# Designing a minibinder for a TonB C-terminal domain

The target, from a TonB C-terminal domain-containing protein of a Rhodanobacter species: MLLALIPLSASAAQCTKAFMRGGEVTKFDPLAHKALDARYRITDVDPGKRPFVSPKPIAGEMPSAPNSSDGQPIHGYVLLAYVVTTSGYAESPTIVEASNARLSTLALAATETWRFQPGKVDGAEVCIVAMQEFEF

The starting 90-residue minibinder: MNPKEARAKFREIRRLMAKADPELAPIANPVRKREDGRFEVEYKLGPNSPFAETYILIISEEELEEILELAQNGEYEEALEMMEELREKR

The predicted pose of the binder on its target:
């Protein structure tokens, strides 16, 4: 039994609550909610009413388009949602929309390289819902 | 115009501007539609870079179409100036 090694598992979510940049109640981004509602209690924040600082990436890479066997770049897009933790990592990356499954794989892999300065609400570091579109 | 259509227009703006200078081409993240009908967009300037500065753009459908038209006409500096004028303060 290896329960002492549970912290090594990336499957355990650090966050249970996350904040999302939004506005009035009717301005929720339904794509981010649809992607993450099963895993997080999401609170929308109107940055015009509460101080909101988006997470800032400090290290990592964006994916590059792969070439096909004839040297042509593969084109398309991927829209990804994730939670930036207070430890500065992307948690629970989820494909929201993608034109191509191979591009989805590259986008998900890229999130593993990312490190962030955490976002803030009311001056406190909190877990923040983010979305990223990759264009290839 | 819905958010998916707005995202497509931002992708075209980026495609056009990246041909001239990848560091000037915006990368638009999620687009959401506000109650007042304007779009709220988090975007970055430059190529795939985690260090690119992130901006918030509050933009009407008409303003987005004007920026796209500027990019289609090769008026990239004017397109960027218009985007900068529409930034929400950070």
């Amino acid at each position: 039994m290896l329960l002492a090694l549970i912290p090594l598992s990336a499957s355990a979510a650090q966050c249970t609550k996350a904040f999302m940049r939004g506005g009035e109640v009717t301005k929720f981004d339904p794509l981010a909610h649809k992607a993450l509602d099963a895993r997080y209690r999401i609170t929308d924040v109107d940055p015009g009413k509460r101080p909101f600082v988006s997470p800032k990436p400090i290290a990592g890479e964006m994916p590059s388009a792969p070439n096909s066997s004839d040297g042509q770049p593969i084109h398309g897009y991927v829209l990804l949602a994730y939670v930036v933790t207070t430890s500065g990592y992307a948690e629970s990356p989820t494909i929201v929309e993608a034109s191509n499954a191979r591009l989805s794989t590259l986008a998900l892999a890229a999130t593993e390289t990312w490190r962030f300065q955490p976002g803030k609400v009311d001056g406190a570091e909190v877990c923040i819902v983010a979305m990223q579109e990759f264009e290839f | 115009m819905n958010p998916k259509e707005a995202r497509a227009k931002f992708r075209e703006i980026r495609r056009l501007m990246a041909k001239a200078d990848p560091e000037l081409a915006p990368i638009a993240n999620p687009v959401r539609k506000r109650e007042d009908g304007r779009f709220e967009v988090e975007y970055k300037l430059g190529p795939n870079s985690p260090f690119a500065e992130t901006y918030i753009l509050i933009i009407s459908e008409e303003e987005l179409e004007e920026i796209l038209e500027l990019a289609q006409n090769g008026e990239y500096e004017e397109a960027l100036e218009m985007m900068e004028e529409l930034r929400e303060k950070r």

The site is made largely of strands. The binder's first helix faces target Y77, L79, E97, E133 and E135, and its first strand meets target M131 and Q132. A binder loop lies against target P57, I58 and A59, while binder E40 and E88 pair with target R21.

All structures and effects on binding here are computed, and none has been tested experimentally. Each variant alters the working design, the best binder so far, and is compared with it.

1. K4H/N48L changes a helix residue that grazes target E97 and a loop residue that grazes target M62. Predicted binding is reduced. The model cannot place this binder reliably, and such faint original contacts do little to explain why.

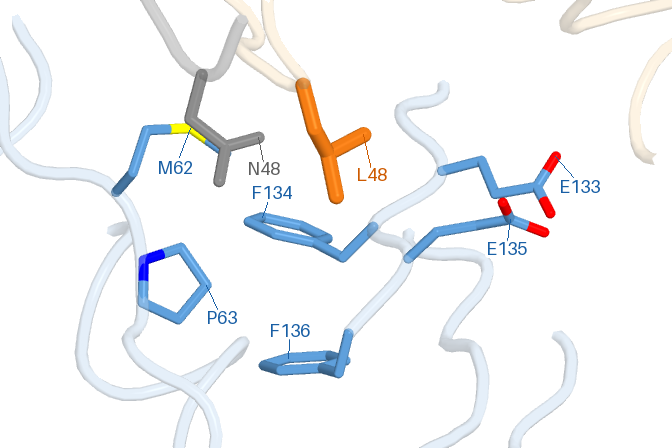
N48L near target M62, E133 and F134, with the old side chain gray, the new one orange and target residues blue. These views use one predicted model apiece and draw its polar contacts as dashes; only those that persist from model to model count as bonds in the text.

2. K44T/E88A replaces a strand lysine that brushes target Q132 and a glutamate that forms a salt bridge with target R21. The predicted effect is negative, and the binder's position becomes uncertain. Losing the charge pair may matter, but neither change is tried alone.

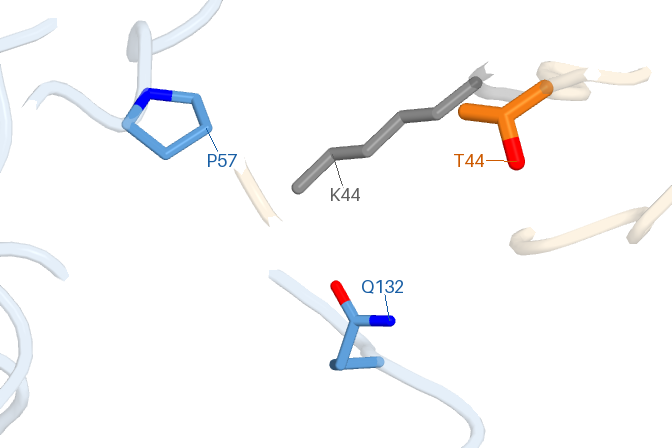
K44T beside target P57 and Q132.

3. P30N changes a first-strand proline resting against target M131. This variant is predicted to bind more tightly and becomes the working design. N30 keeps the contact, and binder N29 now reaches M131 too, although binder R90 comes near the like-charged target R21. Proline restricts the backbone and lacks an amide hydrogen, so asparagine may let the strand settle better.

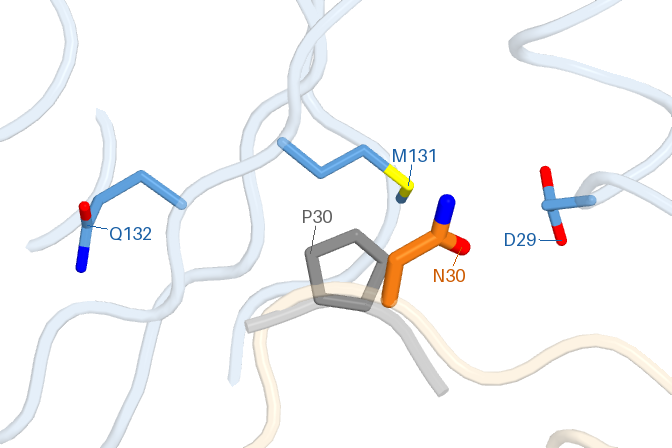
P30N with target D29, M131 and Q132.

4. I27K/E88A puts lysine in place of a strand isoleucine lying against target E133, and removes the salt bridge to target R21. Predicted binding is sharply reduced, with no dependable placement of the binder. Lysine might seem a natural partner for E133, but isoleucine's shape may count for more, or E88A may be responsible.

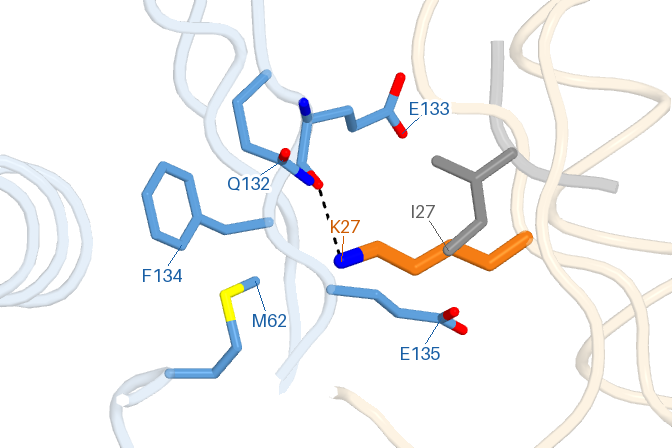
I27K near target E133, F134 and E135.

5. E35P/P50L changes two loop residues, the first touching target E24 and the second target M62 and W114. The pair is predicted to stabilize the complex greatly, and both changes join the working design. P35 still meets E24, while L50 extends across target P57, G60, M62 and W114. Binder R7 gains a salt bridge to target E97, and the N29 and R90 contacts from variant 3 disappear. Leucine probably fills the hydrophobic patch better, and proline removes an acid beside an acid, but their shares cannot be separated here.

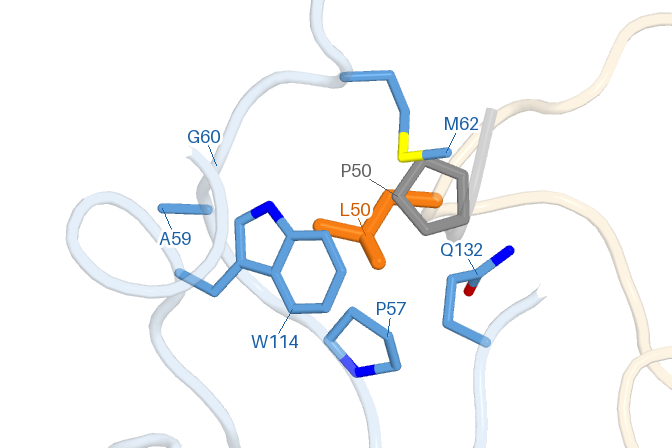
P50L among target P57, G60, M62 and W114.

6. K33E/S49P changes a strand lysine that hydrogen-bonds to target T26, including backbone to backbone, and a loop serine with no lasting contact. The combination is predicted to be harmful. P49 reaches target M62 and F134, but E33 only skims target E24, and binder R7 loses its bridge to target E97. The added contacts may not make up for a loosened strand.

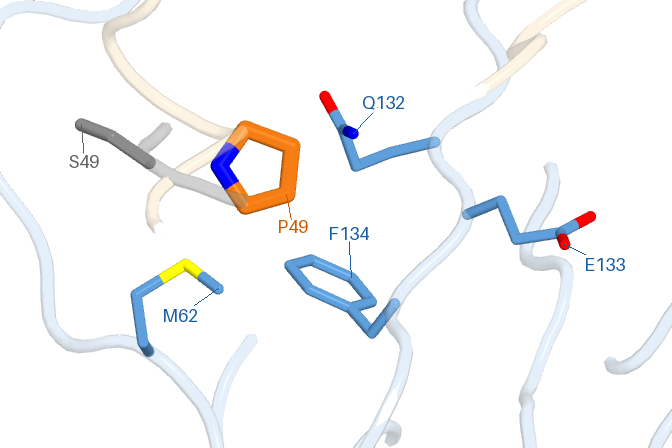
S49P beside target M62 and F134.

7. K33F places an aromatic ring at the position bonded to target T26. The variant is predicted to bind more weakly. F33 makes no persistent contact, and binder R32 leaves target V25. Both replacements for K33 lose the T26 bonds, suggesting that this side chain influences how the backbone lies.

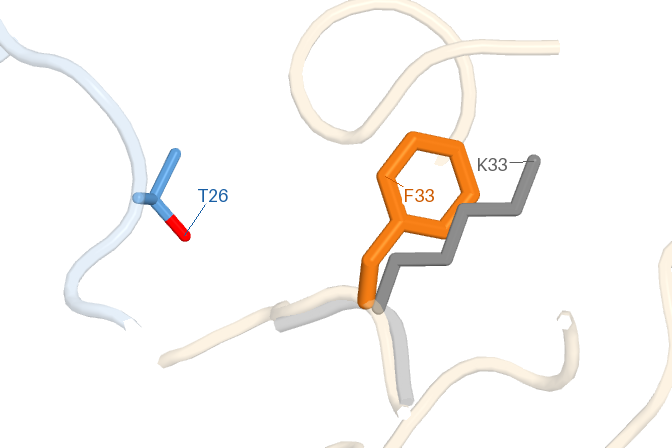
K33F next to target T26.

8. I27E/P35G changes the isoleucine against target E133 and the proline against target E24. The predicted effect is strongly negative. G35 gains a backbone hydrogen bond to target V25, but E27 only grazes target E133, F134 and E135, and binder R7 and R11 lose their bridges to target E97. An acid among acids and a more flexible loop are both plausible causes.

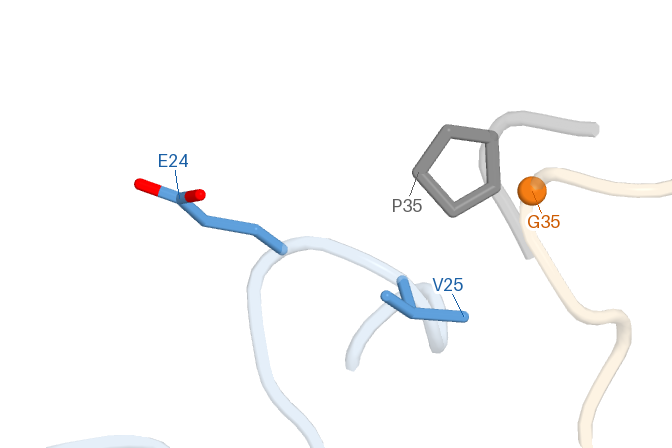
P35G with target E24 and V25.

9. E42R reverses the charge of a second-strand residue in light contact with target M131. It is predicted to destabilize the complex severely. R42 sits close to target R21, and binder K33 loses its bonds to target T26. Repulsion between the arginines probably disturbs this edge of the interface.

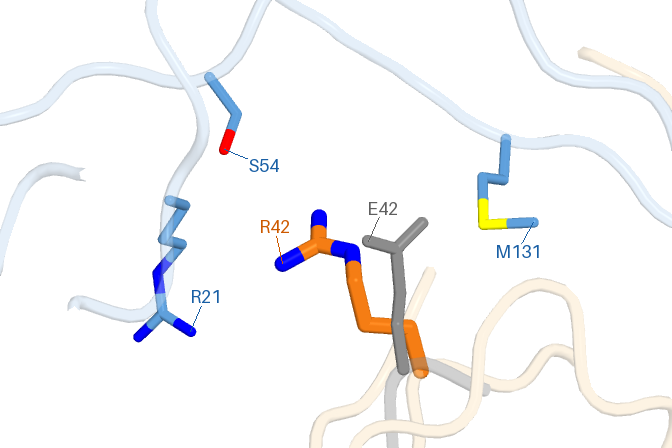
E42R near target R21 and M131.

10. R7H shortens a helix residue that lies against target L79, bridges to E97 and hydrogen-bonds to the F28 backbone. Predicted binding is essentially unchanged, and the working design keeps R7. H7 retains the L79 contact and hydrogen-bonds to target E133, which may compensate for the lost interactions.

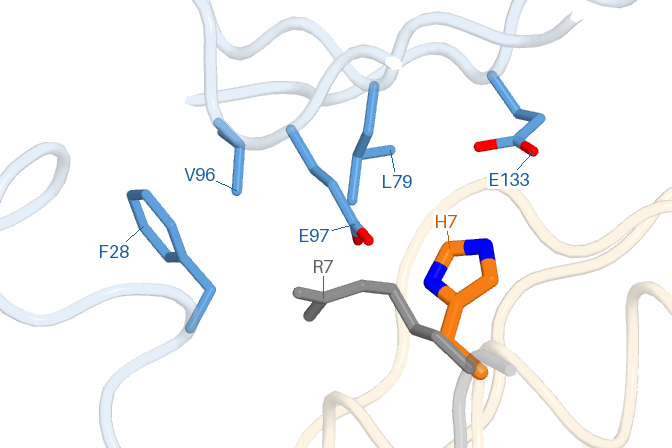
R7H among target F28, L79, E97 and E133.

11. R7L/L50N makes that same arginine nonpolar and puts an amide in the patch formed by target P57, G60, M62 and W114. The pair is predicted to be very harmful, and no reliable binding arrangement emerges. Each change plausibly mismatches its surroundings, since leucine cannot pair with acids and asparagine is costly to bury.

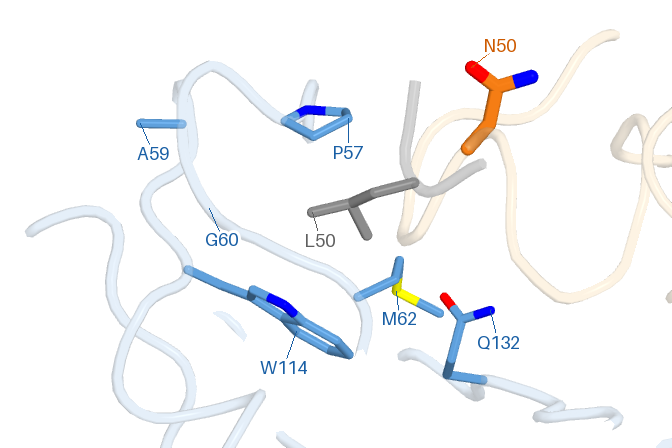
L50N with target P57, M62 and W114.

12. E40D shortens the strand glutamate paired with target R21. The change is predicted to be harmless, though it is not kept. D40 preserves the salt bridge. Binder K33 loses its bonds to target T26 while other contacts form around target R21 and V25, so the T26 bonds appear replaceable.

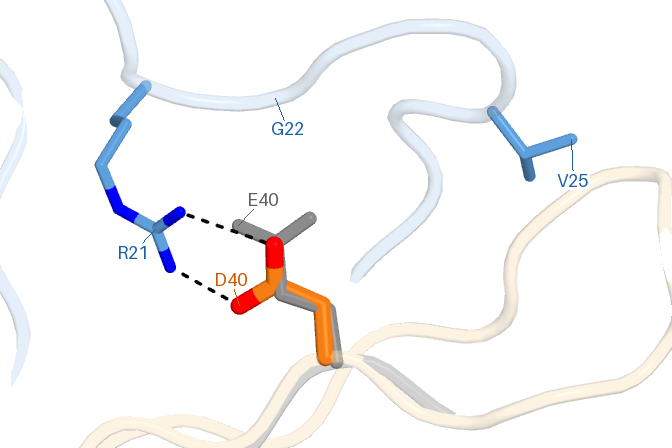
E40D beside target R21, G22 and V25.

13. L50N alone changes the leucine covering target P57, G60, M62 and W114. This binder is predicted to bind far more weakly. N50 has no stable hold on the target, and binder R7 and K33 lose their bonds to target E97 and T26. Leucine thus appears to anchor the wider interface, and its loss could account for variant 11.

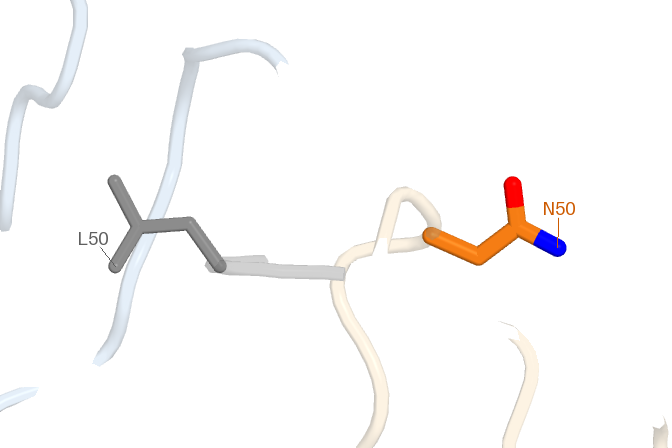
L50N with the old binder laid onto the new pose, where no target residue is close enough to draw.

14. L50V puts a smaller hydrophobic residue on the same patch. Predicted binding is reduced, though less than with asparagine. V50 still touches target P57, M62 and W114 but misses G60, suggesting that reach matters as well as hydrophobicity.

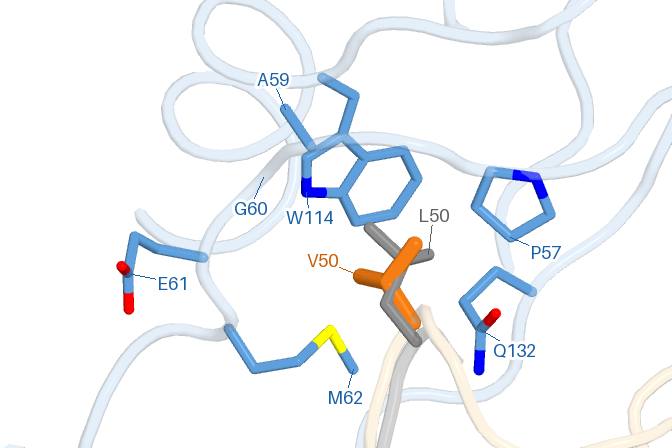
L50V among target P57, G60, M62 and W114.

15. R11I/R32E replaces two arginines. Helix residue R11 rests on target Y77 and bridges to E97 and E133. Strand residue R32 lies against target M20, V25 and F28, hydrogen-bonds to the R21 backbone and bridges to D44. The predicted effect is heavily negative, and the model finds no convincing complex. Both changes remove partners for target acids, and E32 may also repel D44, so either could be the cause.

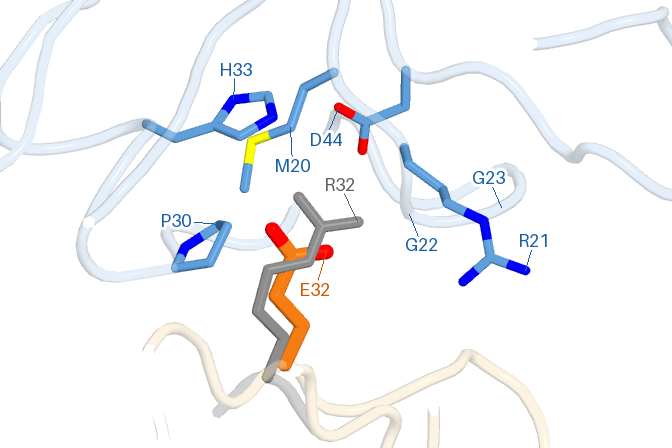
R32E near target M20, R21 and D44.

16. R7L/F51W changes the arginine contacting target F28, L79 and E97, and enlarges the loop phenylalanine against target P57, I58 and A59. Predicted binding is greatly reduced, leaving the binder's placement unresolved. Tryptophan may be too bulky, or position 7 may need a hydrogen-bonding side chain.

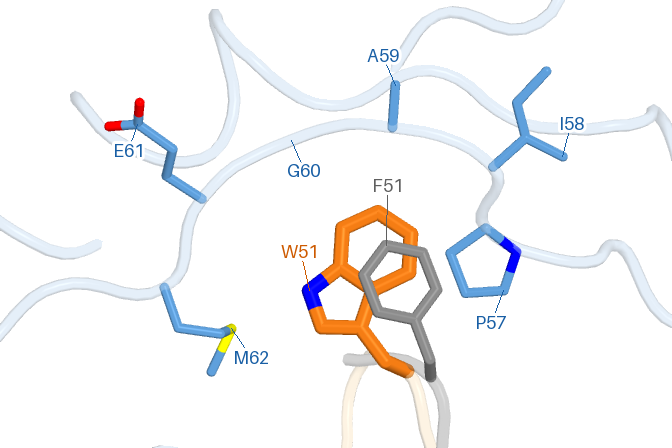
F51W beside target P57, I58 and A59.

17. P3T/E40L changes a helix proline that brushes target K27 and F28, and the glutamate bridging to target R21. Predicted binding stays about level, and neither change is adopted. T3 hydrogen-bonds to the target F28 backbone, and L40 settles against target G22 and V25. These contacts may offset the missing salt bridge.

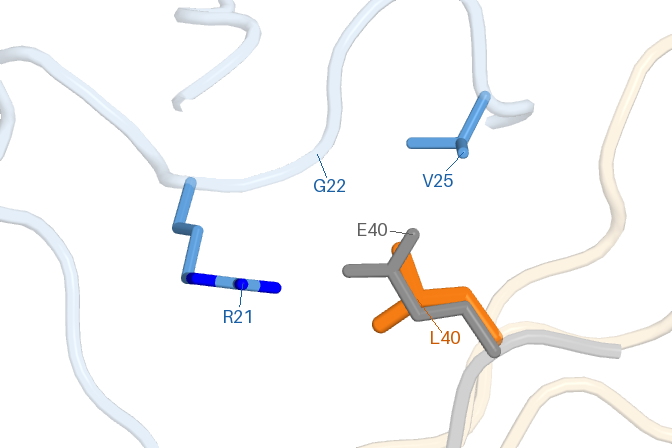
E40L with target R21, G22 and V25.

18. N48Q/I56V lengthens a loop residue that hydrogen-bonds to target Q132 and the E133 backbone, and trims a third-strand residue against target R21. The predicted effect is neutral, so the working design stands. Q48 touches target M62 and E135 and bonds to the E135 backbone, V56 still meets R21, and binder K44 loses its bond to Q132. The longer amide seems to trade one backbone partner for another.

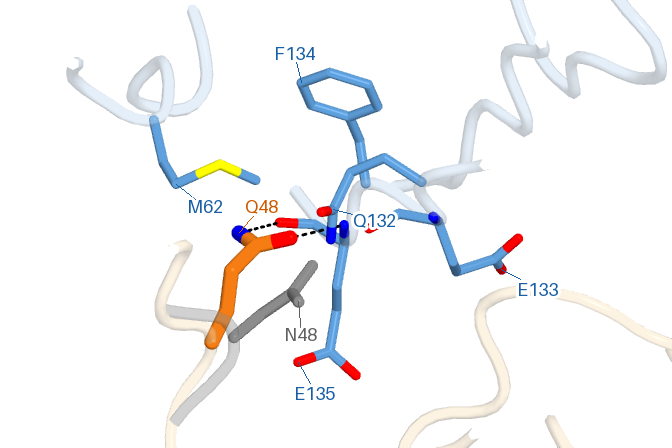
N48Q near target M62, Q132, E133 and E135.

19. I56V alone removes a methyl group from the residue against target R21. It is predicted to be harmless and is not retained. Valine keeps the contact, so the extra carbon apparently contributes little.

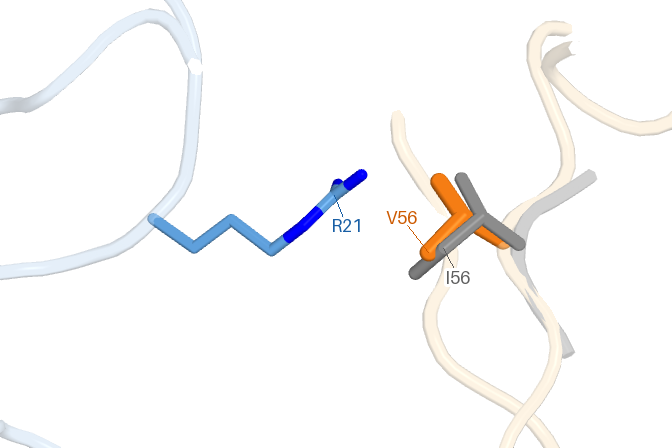
I56V next to target R21.

The best design carries P30N/E35P/P50L. It has a confidently modeled interface and is predicted to bind far more tightly than the start.

Its sequence: MNPKEARAKFREIRRLMAKADPELAPIANNVRKRPDGRFEVEYKLGPNSLFAETYILIISEEELEEILELAQNGEYEEALEMMEELREKR

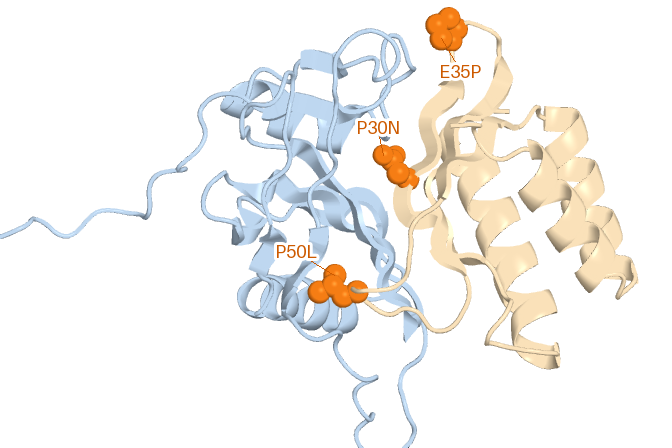
The whole final complex, with the target pale blue, the binder pale orange and the side chains that differ from the start as orange spheres.

## What this target wants

The predictions most clearly favor a hydrophobic anchor at binder position 50, covering target P57, G60, M62 and W114. Leucine does better than valine and far better than asparagine. Beside it, F51 covers target P57 through A59.

Along the first strand, the models favor asparagine over proline at 30 and lysine at 33, with I27 against target E133 and P35 in the following loop. Binder N29, K44 and N48 supply hydrogen bonds around target Q132.

The target's acids are met by binder arginines: R7, R11 and R14 face E97, E133 and E135, and R32 pairs with D44. Histidine also serves at 7. Near target R21, the predictions favor avoiding arginine at 42, while 40 accepts aspartate, or leucine alongside P3T, and 56 accepts valine.

Charges at 27, leucine at 7, glycine at 35, tryptophan at 51 and the loss of R11, R32 or E88 all appear in variants predicted to bind more weakly. They warrant caution, though each is tried only with another change.